How do you grip a protein surface where negatively charged glutamates lie among greasy leucines and valines? Burying a carboxylate is costly unless it finds a polar partner, while the hydrocarbon next door is best kept away from water. That is the problem posed by our target, a plasmid stabilization protein from Coriobacteriales.

Here is its sequence: MAYAVELTEYAESFLLDNVTSERVLERIERSVEMLAEYPEAGPSYNPDYAAARPPFPCRYLPLSDTPFTLYYLTDDEAQLVTVFDIEWTAGDPRARFTFV

We start from this antibody Fv: VH: QVQLKQSGPGLVQPSQSLSITCTVSGFPLNRSDVHWVRQSPGKGLEWLGVINSRNKKSYNTPFTSRLSINKDNSKSQVFFKMNSLQSNDTAIYYCARAVSWSKGGFDYWGQGTLVTVSA VL: DILLTQSPVILSVSPGERVSFSCRASQSVSKRLHWYQQRTNGSPRLLIKYAFFSLSGIPSRFSGSGSGTDFTLSINSVESEDIADYYCQQVQSSSPTFGAGTKLELK

Computed backbone of the complex, before any changes:
Amino acid sequence: MAYAVELTEYAESFLLDNVTSERVLERIERSVEMLAEYPEAGPSYNPDYAAARPPFPCRYLPLSDTPFTLYYLTDDEAQLVTVFDIEWTAGDPRARFTFV
Amino acid sequence: QVQLKQSGPGLVQPSQSLSITCTVSGFPLNRSDVHWVRQSPGKGLEWLGVINSRNKKSYNTPFTSRLSINKDNSKSQVFFKMNSLQSNDTAIYYCARAVSWSKGGFDYWGQGTLVTVSA
Amino acid sequence: DILLTQSPVILSVSPGERVSFSCRASQSVSKRLHWYQQRTNGSPRLLIKYAFFSLSGIPSRFSGSGSGTDFTLSINSVESEDIADYYCQQVQSSSPTFGAGTKLELK
Repeated sequence: MAYAVELTEYAESFLLDNVTSERVLERIERSVEMLAEYPEAGPSYNPDYAAARPPFPCRYLPLSDTPFTLYYLTDDEAQLVTVFDIEWTAGDPRARFTFV
Repeated sequence: QVQLKQSGPGLVQPSQSLSITCTVSGFPLNRSDVHWVRQSPGKGLEWLGVINSRNKKSYNTPFTSRLSINKDNSKSQVFFKMNSLQSNDTAIYYCARAVSWSKGGFDYWGQGTLVTVSA
Repeated sequence: DILLTQSPVILSVSPGERVSFSCRASQSVSKRLHWYQQRTNGSPRLLIKYAFFSLSGIPSRFSGSGSGTDFTLSINSVESEDIADYYCQQVQSSSPTFGAGTKLELK
């Protein structure tokens, strides 16, 4: 059963500020839509990663043909996936989760 | 194939109500937003409101007292109703789709419904 | 509401010429600006989303640029099928608004 999907203002702003290629934008868009069908496709983020602790339990999805990783959470009761951050895969871990 | 098909044109008397049905195909209403826009010579393209994928409605401020947007996901239909029409409401009315998670614009539009309000 | 001002009102050009359409916003819309084409008797057609990104199936002669308040749509070599009205739209605010349009015609 397909979930609803949303992108937070923070994640959308990262996308608009950092994505300059139509190919990369389409790849991100397809991946966000894929999460509607497979909300558990991305592995669980390690909650004890000291360099960049998430504010809540979440999942991530590296997009290996792009320089970006999606960070998202699922709400099974609402049947909702929320992509709340997008970051450079090889970037400084301290850039993650800075929206708080 | 994504399509939005609108019910036919209307001649409306002043103070009466307008109803338009937008029937959609090729996409699910539970992952798309449906917007309503009208086009007139005097005001150009004017956004009226939206019903989102989760049935939340938002209306442009001048229309909040007389506009109602509803949908039936099982019938793939969106219903537009506007009350108390006057002559300056004469326009072509459109329904248009946006993907629910993105502000990426209205990528598919209905054919338009010409509504004429007699003077 | 965010006001979008398009200029000029009419562009008259010969086939093969480059043409540019201007859209100015009354306040910053970041890159949340889209361009539409509307042919006579047709519905609007989304050409460019987020200021730069062409939709699938849009000819490569169309391009978009800008951020903040100043935006441009360009056609690098106008063809007869490009005769239409062109509209910008902002989606920064909760009430999207459109410009008044620019008419493209051939000489």

Residues are numbered sequentially along each chain. Those marked VH or VL belong to the antibody, and the rest to the target. All the structures and effects we discuss are predictions from a model, untested at the bench.

## Design 1: Two VH loops

We begin with VH R31T/S102Y. The arginine, in CDR-H1, forms salt bridges with E33 and E37 and rests on A36; the serine, in CDR-H3, has no steady partner. Predicted affinity is higher. The threonine only grazes A2 and Y3, and VH W101 loses its hydrogen bond to E33, but the new tyrosine lies against E29 and hydrogen-bonds to it. We cannot divide the credit, and both swaps enter the working design.

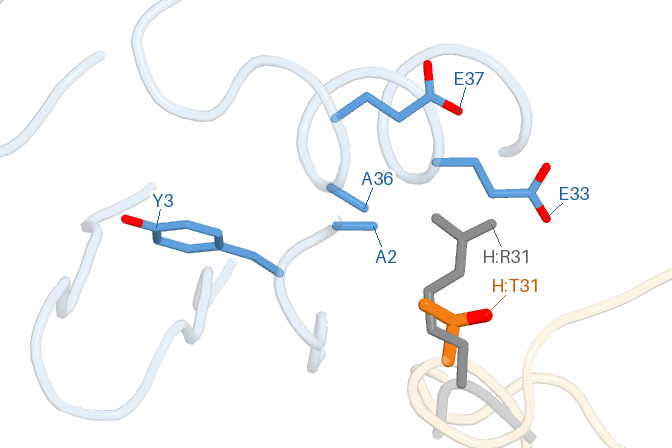
VH R31T, with the old side chain in gray, the new in orange, and target residues A2, Y3, E33, A36 and E37 in blue. Throughout, dashed lines are the polar contacts of just the one model drawn; the text counts only contacts that most of the models share.

## Design 2: Threonine and histidine

Next we pair VH S100T with VL Y50H. The serine brushes V5, while the tyrosine, in CDR-L2, hydrogen-bonds to E12 and covers L16. This lowers predicted affinity. Threonine still just brushes V5, and histidine keeps L16 but misses E12. VH K103 moves against E12, and VH Y102 loses its packing on E29. The missing hydrogen bond may matter, though neither swap is isolated.

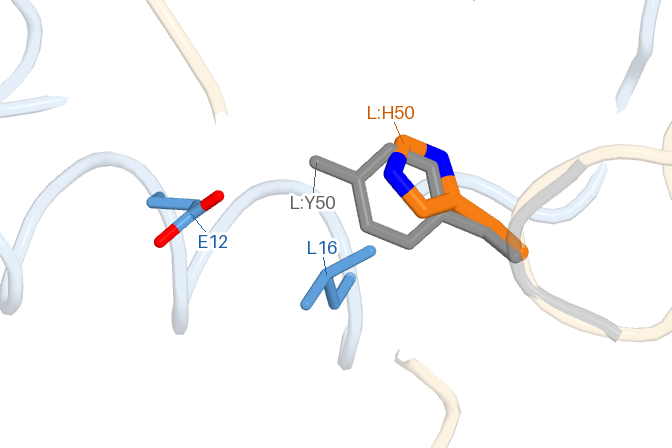
VL Y50H beside target E12 and L16.

## Design 3: Proline in CDR-L1

Now consider VL R32P/F52Y. The arginine pairs with E12 and leans on L16, and the phenylalanine touches T20. Predicted affinity is far lower, and the model finds no convincing arrangement of the complex. Proline removes a charge and restricts the backbone, which makes it the likelier suspect.

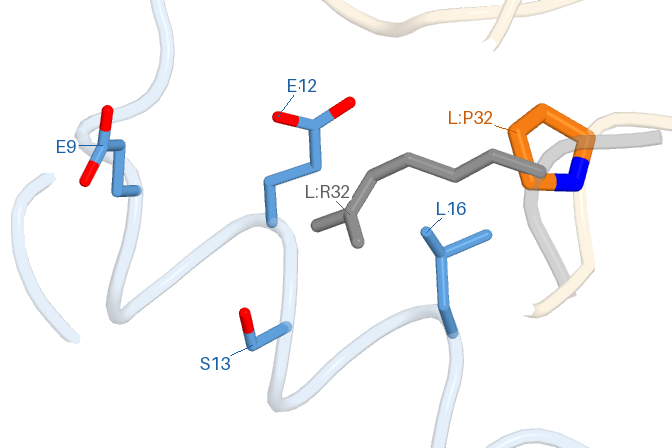
VL R32P with target E9, E12, S13 and L16.

## Design 4: A charge facing E29

VH Y102R replaces the tyrosine that both packs and hydrogen-bonds at E29. The result is lower predicted affinity, even though arginine makes a salt bridge with E29 and VH N30 gains a bond to the A2 backbone. Perhaps ordering and desolvating this long side chain costs more than the bridge returns.

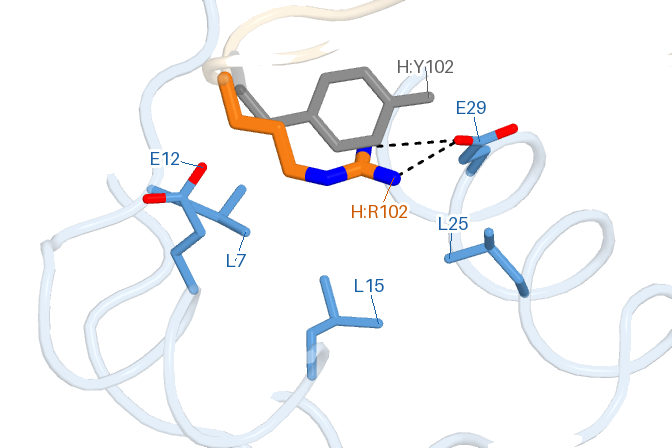
VH Y102R near target L25 and E29.

## Design 5: Three swaps across both chains

Here we combine VH S100E with VL Y50M/F53Y. The serine sits at the edge of V5, the tyrosine holds E12 and L16, and the phenylalanine spans V19 through E22, plus L25. Predicted affinity falls steeply, leaving no reliable structure to inspect. An added acid near this acidic surface could be responsible, as could disturbing either ring.

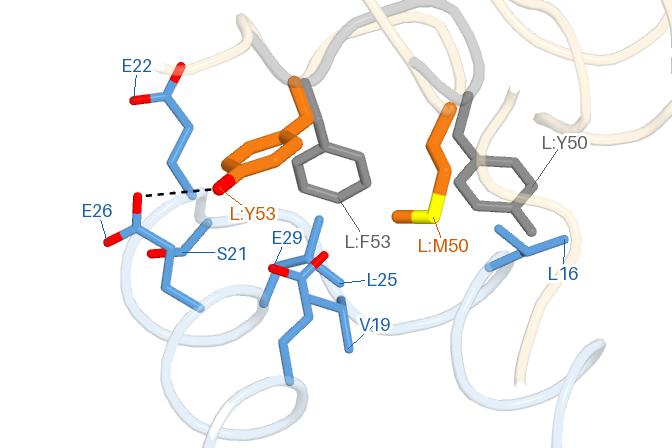
VL Y50M/F53Y with target L16, V19, S21, E22 and L25.

## Design 6: A glycine in CDR-H3

What about VH G105V, where the glycine has no lasting contact with the target? Predicted affinity is much higher. Valine has no such contact either, but VH W101 now makes a backbone-to-backbone hydrogen bond with V5, VH S100 bonds to that same backbone, and VH T31 settles on A2. Valine is far less flexible than glycine, so it probably shapes the loop to fit the target's strand. We carry it forward.

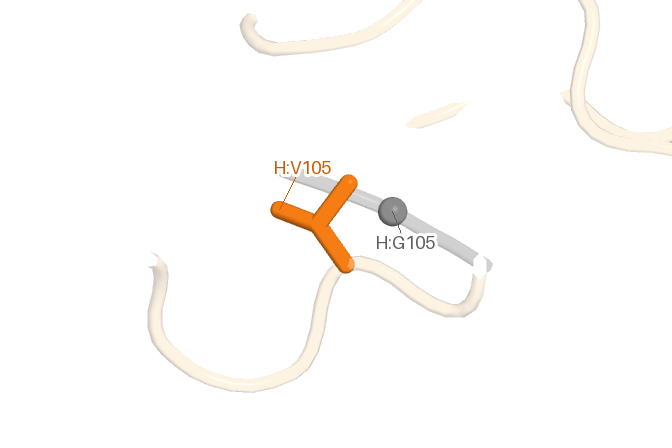
VH G105V, with no target residue near enough to draw.

## Design 7: Trimming a ring

VH Y102A removes the ring and hydroxyl that meet E29. Predicted affinity hardly moves. Alanine has no steady contact, and VL Y50 also loses its bond to E12. Apparently these interactions are dispensable here, which suggests that the earlier arginine brought a cost of its own. The working design keeps tyrosine.

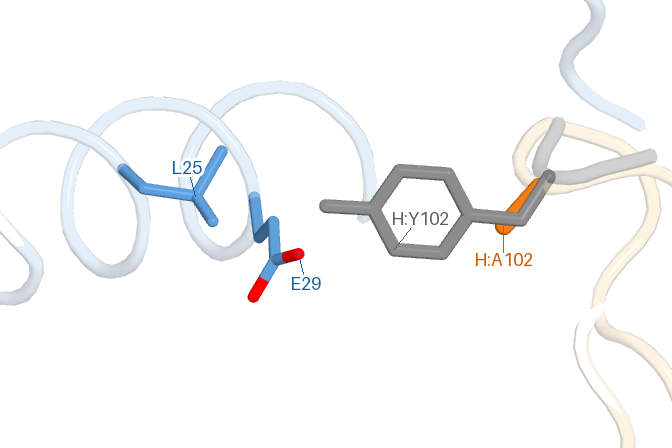
VH Y102A beside target L25 and E29.

## Design 8: CDR-H2 and CDR-L1

VH K56N and VL V29I change two residues without regular target partners. We see about the same predicted affinity. Neither replacement engages the target, and neither is kept.

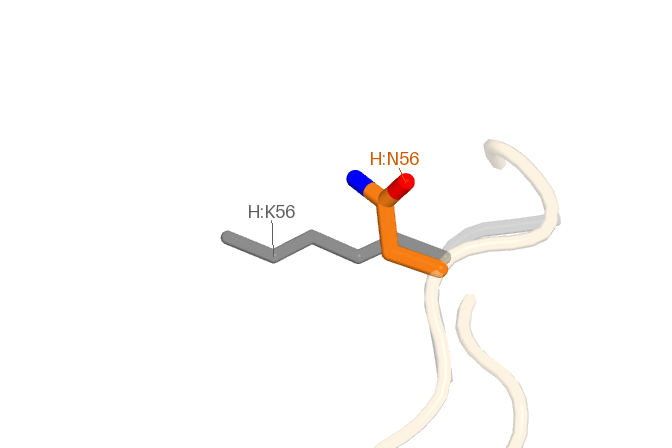
VH K56N, with no target residue within drawing range.

## Design 9: Two serines

In VH S53T/S100A, the first serine skims A4 and the second hydrogen-bonds to the V5 backbone. Predicted affinity is essentially unchanged. Threonine packs against A4, alanine gives up the hydrogen bond, and VH R54 slips off L80. These effects may cancel, or each may be small. Both serines stay.

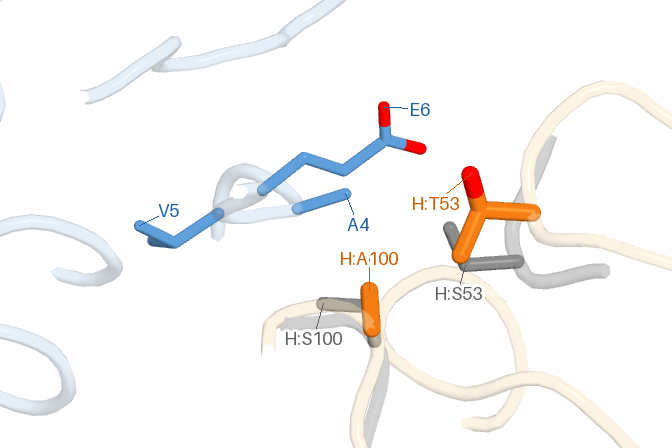
VH S53T/S100A along target A4, V5 and E6.

## Design 10: Three VL contacts

Take VL R32H/F53R/S54H. The arginine engages E12, S13 and L16; the phenylalanine covers V19, E22 and L25; the serine's backbone bonds to E22. Predicted affinity comes out far lower. VL H32 offers E12 a hydrogen bond in place of a salt bridge, and VL H54 scarcely reaches E22. VL R53 bonds to the L15 and V19 backbones but packs only against L25. VH T31 and VL K31 lose contacts too. The new polar bonds seem a poor exchange for charge pairing and aromatic packing.

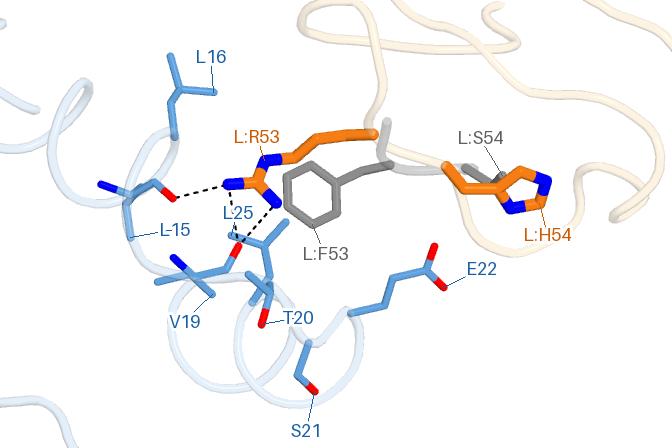
VL F53R/S54H with target L15, V19, E22 and L25.

## Design 11: Arginine in CDR-L2

VL Y50R changes only the tyrosine that serves E12 and L16. Lower predicted affinity follows. Arginine bonds to the L15 backbone and lies along L15 and L16, without pairing with E12. VL F53 shifts from V19 to T20, and VH Y102 loses its packing on E29. A rigid tyrosine may organize this patch better than a flexible cation does.

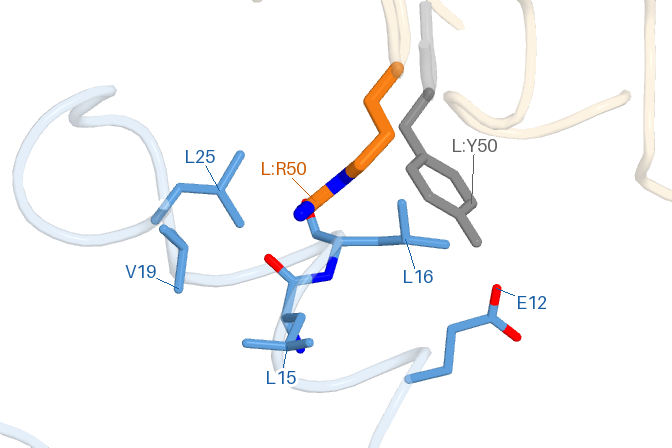
VL Y50R among target E12, L15, L16 and V19.

## Design 12: A smaller aromatic

We turn to VH W101F. Tryptophan lies on V5, L7 and V32, and its backbone bonds to that of V5. Predicted affinity holds level. Phenylalanine preserves the backbone bond and touches L7, L15, I28 and V32, while VH S100 loses its bond to V5. This hydrophobic patch seems to accept either ring, and the swap is set aside.

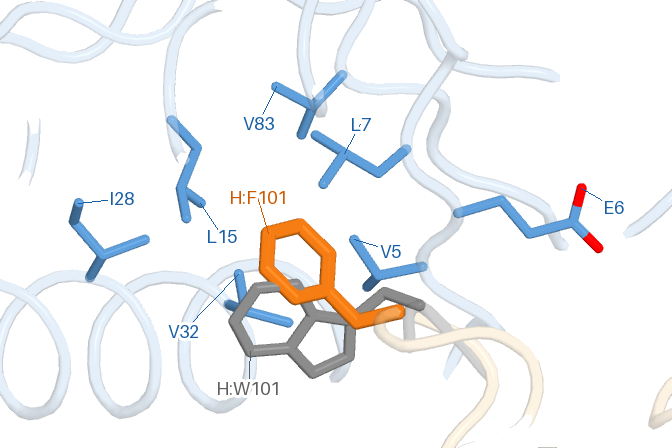
VH W101F against target V5, L7, L15, I28 and V32.

## Design 13: Leucine and phenylalanine

VH K57L/W101F repeats that swap over V5, L7 and V32 and also replaces a lysine with no settled contact. Again, predicted affinity is about the same. Phenylalanine sits much as before, now packing against V5 as well, and leucine finds no partner, so it appears to add nothing. We keep neither.

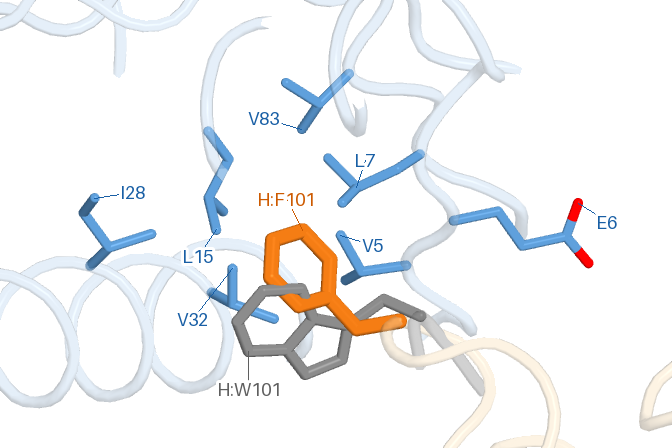
VH W101F in this pair, with target V5, L7, L15, I28 and V32.

## Design 14: Three loops at once

Now VH T31R/W101F joins VL F53L. The threonine touches A2, the tryptophan occupies its hydrophobic patch, and the phenylalanine covers V19, E22 and L25. Predicted affinity drops sharply, and the binding geometry becomes uncertain. Since VH W101F is tolerated alone, suspicion falls on the other two swaps or on the combination.

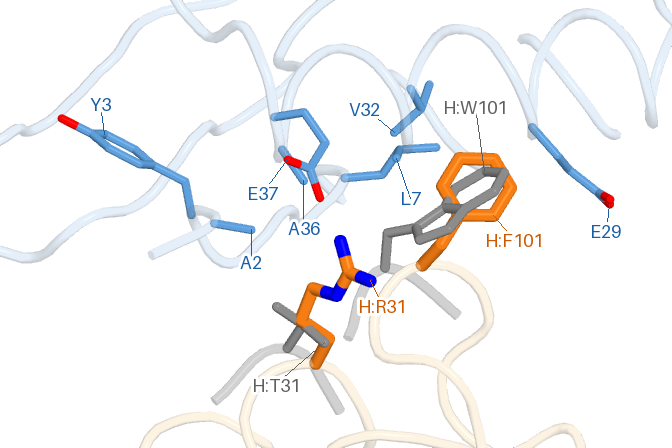
VH T31R/W101F with target A2, Y3, L7, V32 and E37.

## Design 15: Charges for rings

VL Y50D/F52K/F53R replaces three aromatics: the first at E12 and L16, the second lightly touching T20 and E22, the third on V19, E22 and L25. This gives much lower predicted affinity. Aspartate retains only L16, lysine has no steady partner, and arginine touches L25 and bonds to the V19 backbone. Across the interface, VH W101 lets go of V5 and VH T31 of A2. Lost aromatic packing and an acid near E12 plausibly unsettle the whole fit.

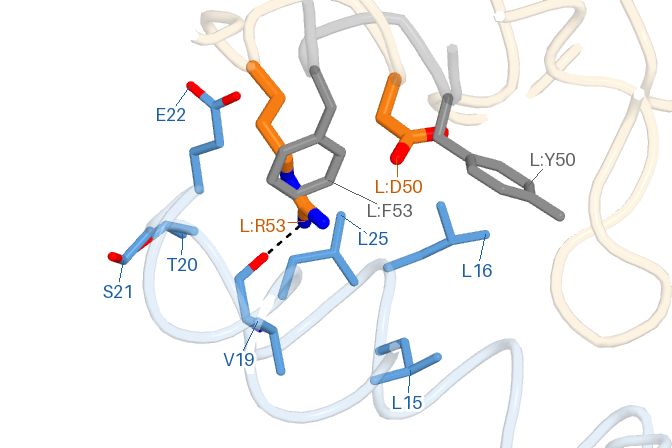
VL Y50D/F53R beside target L16, V19, E22 and L25.

## Design 16: Both CDR3 loops

Next comes VH S100T/W101Y with VL V91S. The serine and tryptophan both bond to the V5 backbone, the tryptophan also covers V5, L7 and V32, and the VL valine has no steady contact. Predicted affinity rises. Both bonds to V5 survive, and tyrosine packs against V5, V32 and E33, adding a hydrogen bond to E33. VH K103 comes to rest on E6, VH R54 leaves L80, and VL S91 stays unengaged. A ring with a polar tip plausibly suits this boundary between hydrocarbon and acid, but the three swaps arrive together, and all join the working design.

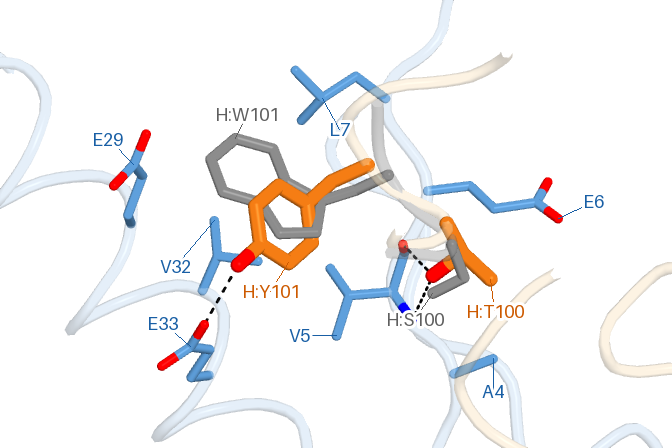
VH S100T/W101Y with target V5, E6, V32 and E33.

## Design 17: Aspartate in CDR-H3

VH Y101D replaces the tyrosine we just saw on V5, V32 and E33. Predicted affinity is far lower. Aspartate makes no lasting contact, VH T100 loses its bond to V5, and VH K103 no longer packs against E6. A short acid probably cannot cover the valines, and E33 may repel it.

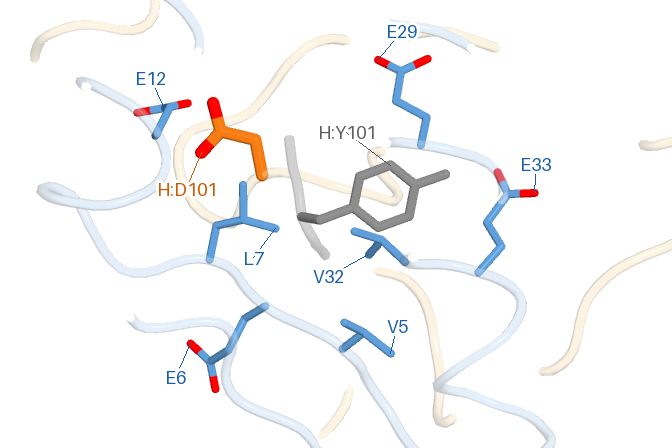
VH Y101D near target V5, E6, V32 and E33.

## What this target asks for

Our best is design 16, which carries VH R31T/S100T/W101Y/S102Y/G105V and VL V91S. Its predicted affinity is far higher than that of the starting Fv, and its interface is modelled with confidence.

Its sequence is: VH: QVQLKQSGPGLVQPSQSLSITCTVSGFPLNTSDVHWVRQSPGKGLEWLGVINSRNKKSYNTPFTSRLSINKDNSKSQVFFKMNSLQSNDTAIYYCARAVTYYKGVFDYWGQGTLVTVSA VL: DILLTQSPVILSVSPGERVSFSCRASQSVSKRLHWYQQRTNGSPRLLIKYAFFSLSGIPSRFSGSGSGTDFTLSINSVESEDIADYYCQQSQSSSPTFGAGTKLELK

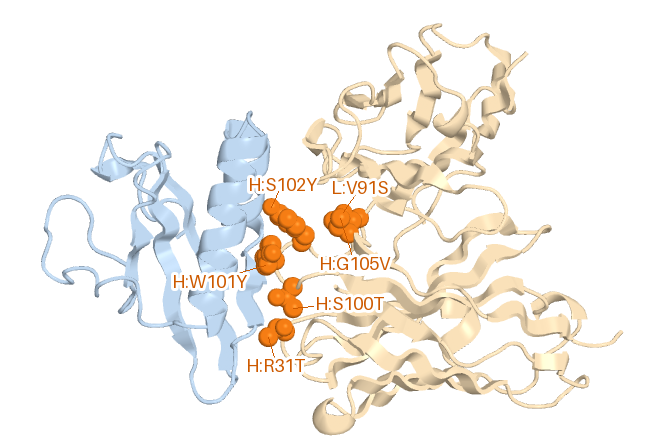
The whole final complex, with the target in pale blue, the binder in pale orange, and side chains that differ from the start as orange spheres.

The predictions favor a CDR-H3 that hydrogen-bonds to the V5 backbone and places an aromatic ring at VH 101 over V32. Tryptophan and phenylalanine serve about equally, and tyrosine also reaches E33 in our best design. Valine at VH 105 gives the clearest single gain, apparently by supporting the loop. VH 100 accepts small side chains, and VH 102 takes tyrosine or alanine.

In VL, the favored designs keep Y50 against target E12 and L16, and F53 against target V19, E22 and L25. Around these rings, positive side chains meet the glutamates: VL R32 at E12, VL K49 at E29, and VH R54 and VH K103 at E6. The case for VL R32 and VL F53 rests on combined swaps, and the other three charged residues are never varied.

The predictions argue against an acid at VH 101, against trading the CDR-L2 rings for charges, and against arginine at VH 102 or VL 50. Even on this acidic surface, an extra positive charge can lower predicted affinity, so look first to aromatic packing and the shape of the loop.